Scientist: The target is a cupin domain from Pseudonocardia: MDGQAASSSFHSRSITVAPGEDRPHDEDEWQGALIVVEAGEIELRCKAGGRRTFRTGAVLWFTGLDLASVHNPGTEPAVFRGITRG

The starting nanobody is: QVQLQESGGGLVQPGGSLRLSCAASGFTFSKNNMNWVRQAPEKGLEWVSAIYAKGGRTYYKDSVKGRFTVSRDNAKNTLYLQMNSLKPEDAAQYYCAKYYKERGRLYFYRGQGTQVTVSS

Predicted structure:
């Protein structure tokens, strides 16, 4: 995704989740974001106890999910990119 | 036996630079992803950076991006961390690390570490 520094453009940022890291989910931070897994794998951990793993190339919406955290179960860094509309 | 030995730590002023080294033995270094982690007294272990075995792809914790550079020399079995623009919050014992899984659990090897102290 090509970046633009404009108020009406798409914004993206990538998050690296370290091996074994359990990153608390902040729904306000990720409101409306399209999530792309760019490297490794992430395990979405729902507040109700469900867990689901997604690998490189997966495309997700975090909005409307009842997530507690994003976890990296692997031995390699995991990277996901959030894309939002400005 | 996996052995990792960190060096290059020291005392620097804020804004200063240090270059850490990690000598590795007991495994095929060139085929293994390597990591830097750190531990400050009031905090738990914190992952800092990783470099992949081939291609040299690198990853960083957000707070160190643009200031730290991880690199490796596979011929010398050595991992490096160039730390620039050091801040007081970077003060910690730094370890190089090799992650592995055993019985579904994540572990890592590390050395005894090297101390980085940042003071004005």
């Amino acid at each position: 995704m090509d970046g633009q520094a404009a108020s009406s453009s798409f914004h993206s940022r990538s998050i690296t989740v370290a091996p074994g890291e359990d990153r608390p989910h902040d729904e306000d931070e990720w409101q409306g974001a399209l999530i792309v897994v760019e490297a490794g794998e992430i395990e979405l951990r729902c507040k109700a106890g469900g867990r689901r793993t997604f690998r490189t190339g997966a495309v997700l919406w975090f909005t409307g999910l009842d997530l507690a955290s994003v976890h990296n179960p692997g031995t390699e860094p995991a990277v996901f990119r959030g894309i939002t509309r400005g | 036996q996996v052995q990792l030995q960190e060096s290059g730590g020291g005392l620097v002023q804020p804004g200063g630079s240090l270059r850490l080294s990690c000598a590795a033995s007991g495994f095929t270094f060139s085929k293994n992803n390597m990591n830097w982690v750190r531990q400050a007294p009031e905090k738990g272990l914190e992952w800092v950076s990783a470099i992949y075995a081939k291609g040299g792809r690198t990853y960083y914790k957000d707070s160190v991006k643009g200031r730290f550079t991880v690199s490796r020399d596979n011929a010398k079995n050595t991992l490096y961390l160039q730390m620039n623009s050091l801040k007081p919050e970077d003060a910690a014992q730094y370890y190089c690390a090799k992650y592995y899984k055993e019985r579904g659990r994540l572990y890592f090897y590390r050395g005894q570490g090297t101390q980085v102290t940042v003071s004005s």

Colleague: All the structures and binding effects we discuss are predicted, not measured.

Scientist: Numbering sequentially along each chain, the binder's Y99, in CDR3, rests against target P19 and T75. Does Y99->L undermine what the starting design does well?

Colleague: Yes, predicted binding is weaker. The candidate has no reliable placement on the target, so I can only infer that leucine fills the ring's space poorly.

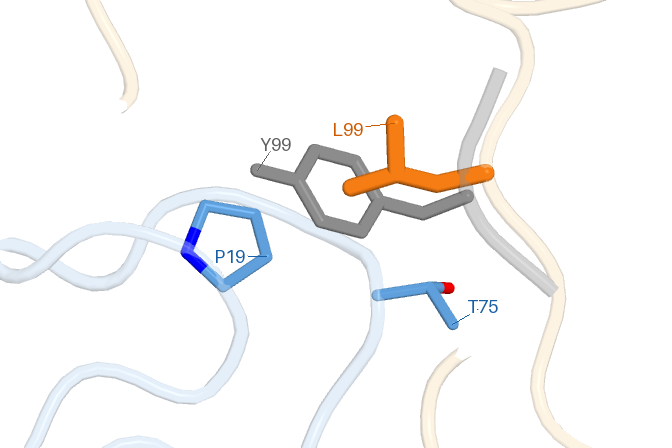
Y99->L beside target P19 and T75, with the old side chain gray, the new one orange and target residues blue. Each close-up shows one of several predicted models, with close polar atoms joined by dashes; a bond that most other predictions lack is treated as absent in the text.

Scientist: Binder K31, in CDR1, makes no lasting target contact. If I drop K31->E, am I missing a better binder?

Colleague: No, it is predicted to bind about the same. Glutamate doesn't engage the target either, which probably explains why reversing the charge is tolerated.

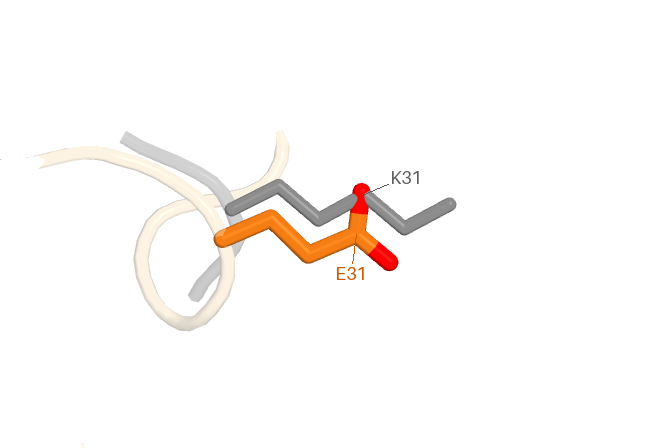
K31->E, with no target residue near enough to draw.

Scientist: Also in CDR1, N35 just grazes target P19. Does N35->G leave binding intact?

Colleague: No, modelled binding suffers badly, and no bound arrangement is convincing. Asparagine may support neighbouring binder side chains, whereas glycine could leave a cavity and loosen the backbone.

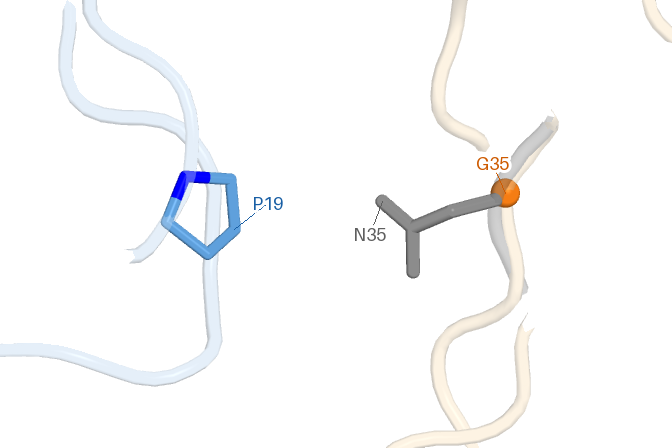
N35->G laid onto the earlier design's pose, near target P19.

Scientist: Does Y99->R, replacing the ring against target P19 and T75, weaken or strengthen the association?

Colleague: It weakens the predicted association greatly, leaving arginine's contacts uncertain. Burying a charge against proline's ring and threonine's methyl group is probably costly.

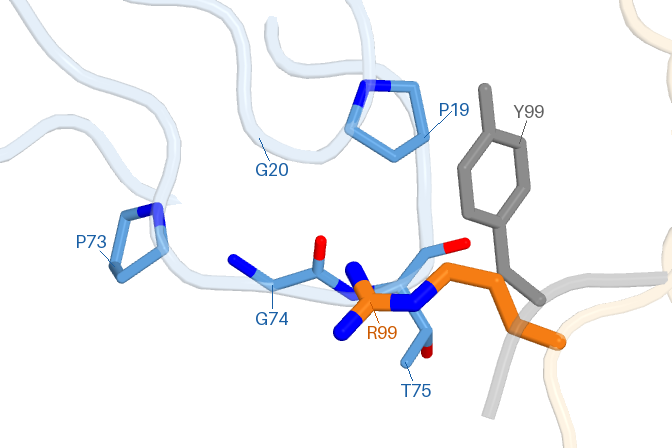
Y99->R superimposed on the earlier design's pose, with target P19, G20 and P73 to T75.

Scientist: How do you rate Y99->H, which offers target P19 and T75 a different ring?

Colleague: Most likely very harmful, and the modelled complex is unreliable. Histidine is smaller and more polar than tyrosine, so aromaticity alone seems insufficient here.

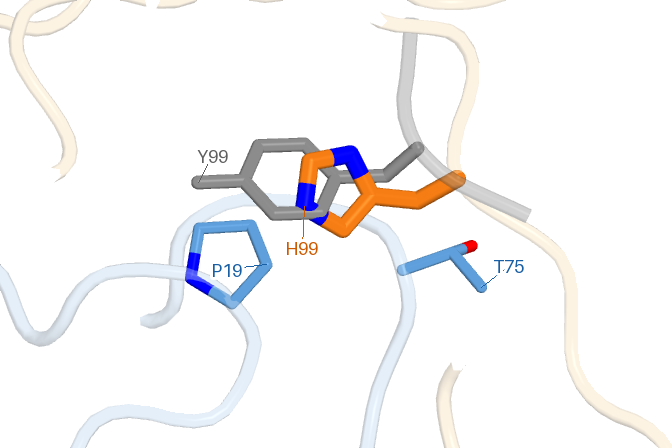
Y99->H with target P19 and T75.

Scientist: The binder's N33, in CDR1, lightly brushes target E76. Does N33->D undermine the current lead?

Colleague: Yes, computed binding declines. There is no dependable pose to inspect, but a new negative charge near the target's glutamate would plausibly repel it.

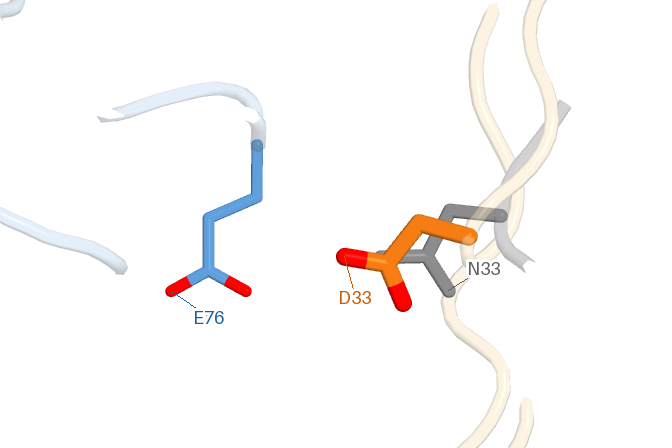
N33->D beside target E76.

Scientist: Y99->K puts lysine where tyrosine meets target P19 and T75. Would skipping it cost me a better binder?

Colleague: No, drop it; predicted binding falls steeply, with no clear docking position. As with arginine, a flexible, charged side chain seems ill suited to this largely nonpolar contact.

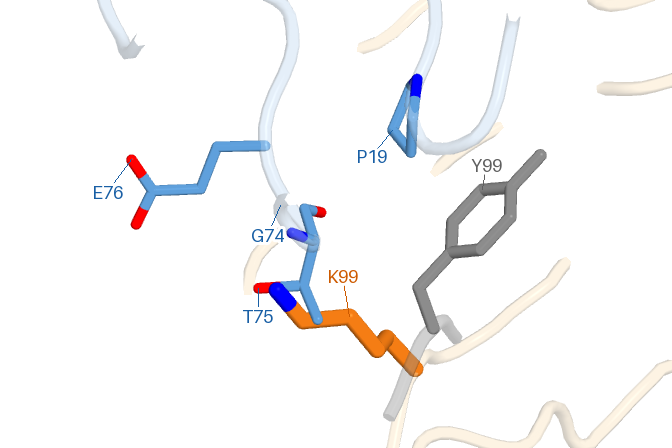
Y99->K overlaid on the earlier design's pose, with target P19, G74, T75 and E76.

Scientist: In CDR3, K101 hydrogen-bonds to the backbone of target P73 and leans on T75. Does binding survive K101->R intact?

Colleague: No, it is predicted to be impaired, and the candidate's placement is uncertain. The charge is retained, so arginine's broader tip may simply fit this target loop less well.

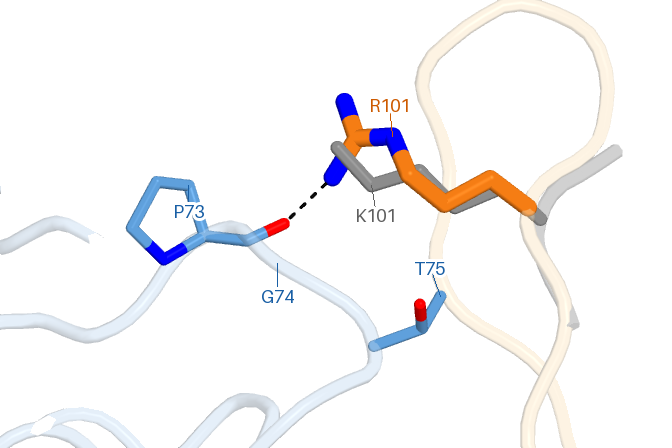
K101->R with target P73, G74 and T75.

Scientist: Back at the tyrosine touching target P19 and T75, does Y99->I weaken or strengthen the association?

Colleague: Neither, by prediction, so the starting design remains the current lead. Isoleucine keeps both contacts, and the binder's framework W47 gains one with target P77. Nonpolar packing can apparently replace the ring, though leucine's result suggests that shape matters too.

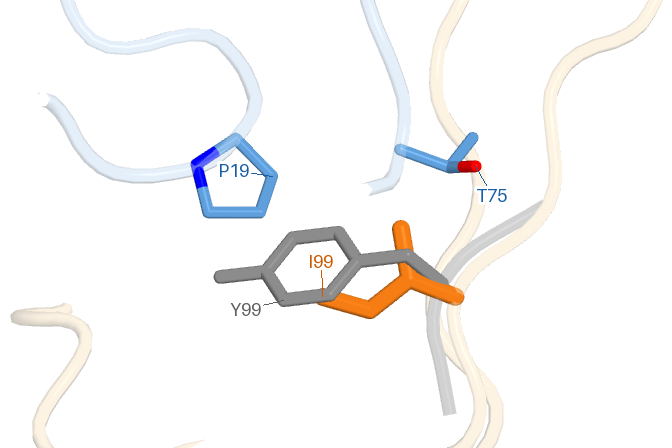
Y99->I against target P19 and T75.

Scientist: G56, in the binder's CDR2, has no stable contact with the target. What is your rating of G56->N?

Colleague: Most likely beneficial: predicted binding improves, and this candidate becomes the current lead. N56 makes no stable contact either, and binder Y52 loses its packing against target E76 and P77. The contacts don't explain the gain; an altered loop shape is one possibility.

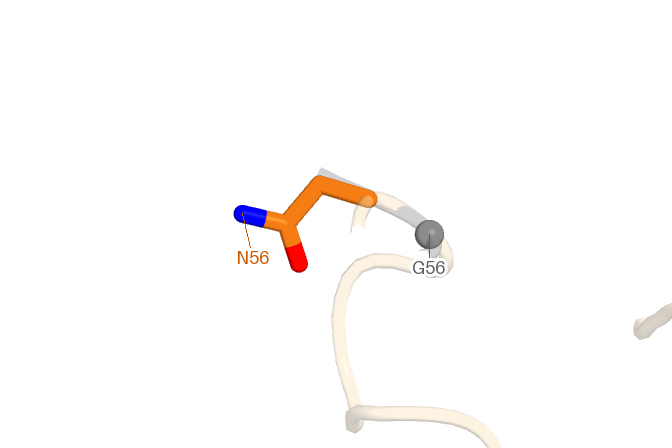
G56->N, with no target residue within drawing range.

Scientist: With N56 carried forward, K101 still bonds to the target's P73 backbone and touches T75. Does K101->Q undermine the current lead?

Colleague: Yes, severely, in the predictions. Yet glutamine keeps both the hydrogen bond and the packing, so contacts alone don't account for it. Lysine's positive charge may matter, perhaps because the same target loop carries E76.

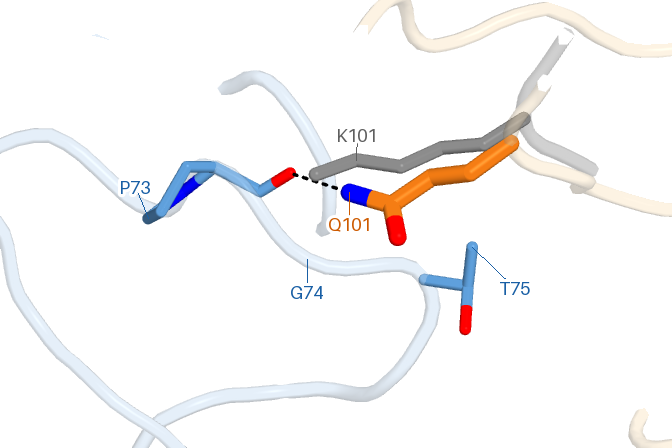
K101->Q near target P73, G74 and T75.

Scientist: In CDR2, Y59 lies against target T16, P77 and V79. I'm tempted to leave out Y59->F. Would I miss a better binder?

Colleague: Yes, keep it; it is predicted to bind better and joins N56 in the current lead. F59 retains target P77 and V79 and trades T16 for A39. Elsewhere, binder W47 now touches target P77, binder Y52 regains packing against target E76, and binder R57 hydrogen-bonds to the target's E38 backbone. Losing the hydroxyl probably lets the ring settle into a nonpolar patch, drawing its neighbours closer.

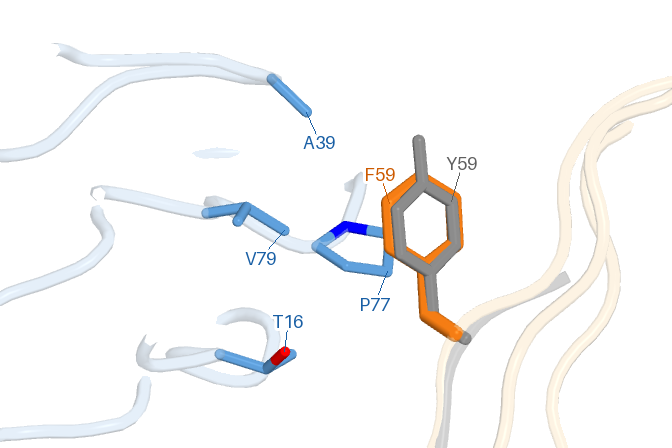
Y59->F among target T16, A39, P77 and V79.

Scientist: Does K101->I, replacing the lysine that reaches target P73 and T75, leave that lead's binding intact?

Colleague: No, expected binding drops sharply. Isoleucine still touches T75, but its side chain cannot donate a hydrogen bond to P73. Since glutamine keeps that bond and also fares badly, the lost charge may be part of the cost.

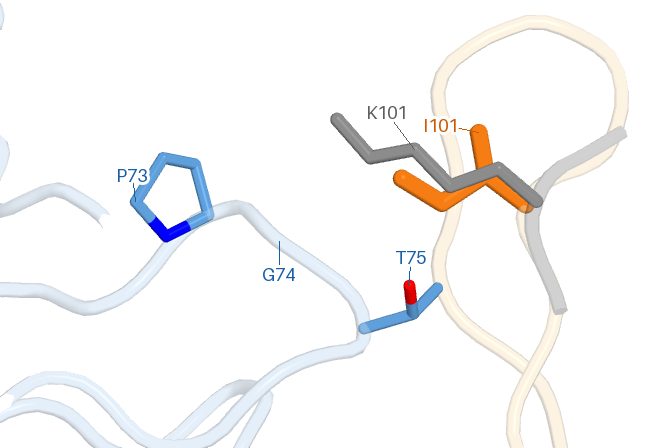
K101->I alongside target P73, G74 and T75.

Scientist: R57, in CDR2, now bonds to the backbone of target E38. Does R57->Y make the association weaker or stronger?

Colleague: Weaker, as modelled. Tyrosine holds no consistent target contact, which suggests that arginine's long reach to that backbone is useful.

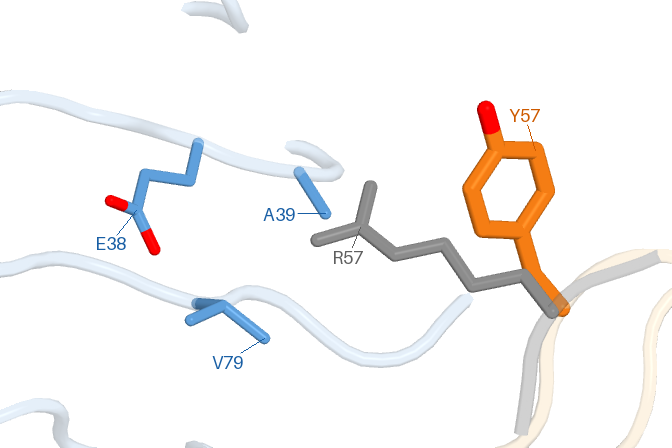
R57->Y with target E38, A39 and V79.

Scientist: The binder's L106, in CDR3, sits against target P19 and T75. Rate L106->Y as a substitution.

Colleague: Most likely very harmful to predicted binding. Tyrosine hydrogen-bonds to the target's P73 backbone and touches P73, G74 and T75, but gives up P19, while binder K101 loses its packing against T75. The larger ring may crowd the lysine, and the new contacts apparently don't repay the lost ones.

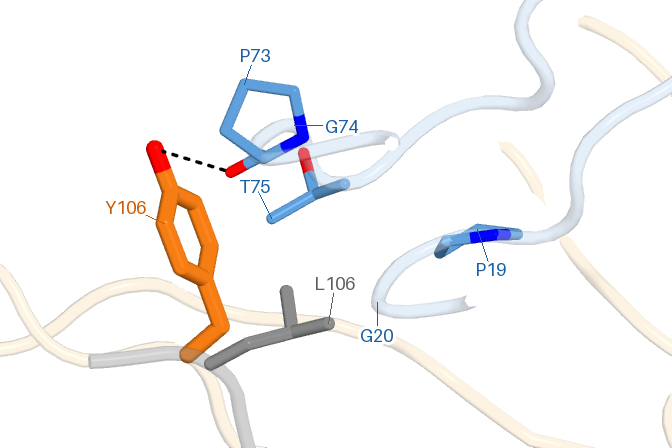
L106->Y with target P19, G20 and P73 to T75.

Scientist: R57->W exchanges the arginine bonded to target E38's backbone for tryptophan. Does it undermine what the current lead does well?

Colleague: Yes, computed binding is worse. W57 finds no lasting contact, binder W47 loses target P77, and binder F59 loses target A39. As with tyrosine, a rigid ring seems unable to replace arginine's bond, and here it may also disturb nearby packing.

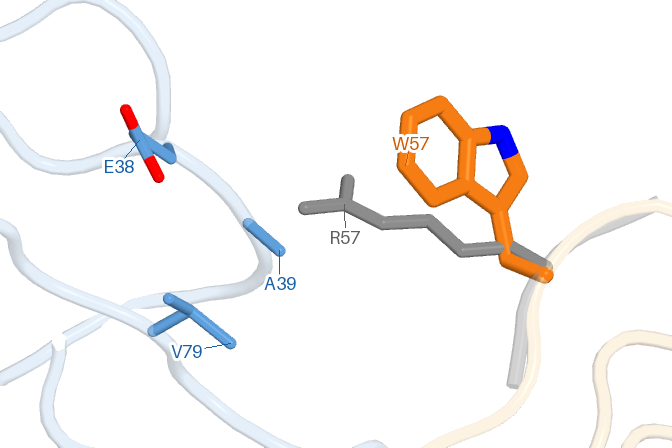
R57->W near target E38, A39 and V79.

Scientist: Which candidate comes out best overall?

Colleague: The one carrying G56->N and Y59->F. It is predicted to bind far better than the start, with moderate confidence in its modelled interface. Its sequence is: QVQLQESGGGLVQPGGSLRLSCAASGFTFSKNNMNWVRQAPEKGLEWVSAIYAKGNRTFYKDSVKGRFTVSRDNAKNTLYLQMNSLKPEDAAQYYCAKYYKERGRLYFYRGQGTQVTVSS

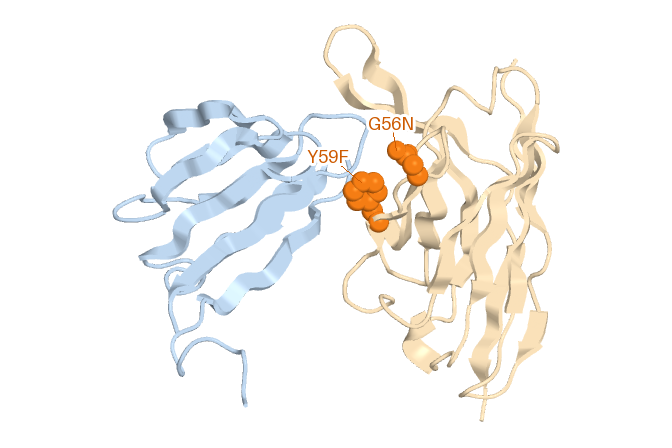
The whole final complex, with the target pale blue, the binder pale orange and side chains that differ from the start as orange spheres.

Scientist: So what does this target want from a binder?

Colleague: The predictions favor well-fitted nonpolar packing around target P19 and P77, bordered by hydrogen bonds. Binder W47 spans target T16, A18, P19 and P77, binder A50 meets P77, and binder Y52 bonds to E76, though no substitution tests these three. In CDR2, phenylalanine is preferred at 59 for the target's A39, P77 and V79 patch, arginine at 57 for its E38 backbone, and asparagine at 56 for reasons that remain unclear. In CDR3, target P19 and T75 suit tyrosine or isoleucine at 99 and leucine at 106, while lysine at 101 best serves the target's P73 backbone.

On the binder, the predictions argue against leucine, histidine or a positive charge at 99, arginine, glutamine or isoleucine at 101, large rings at 57, and tyrosine at 106. They also favor keeping N33 and N35 over aspartate and glycine respectively, even though both asparagines scarcely reach the target.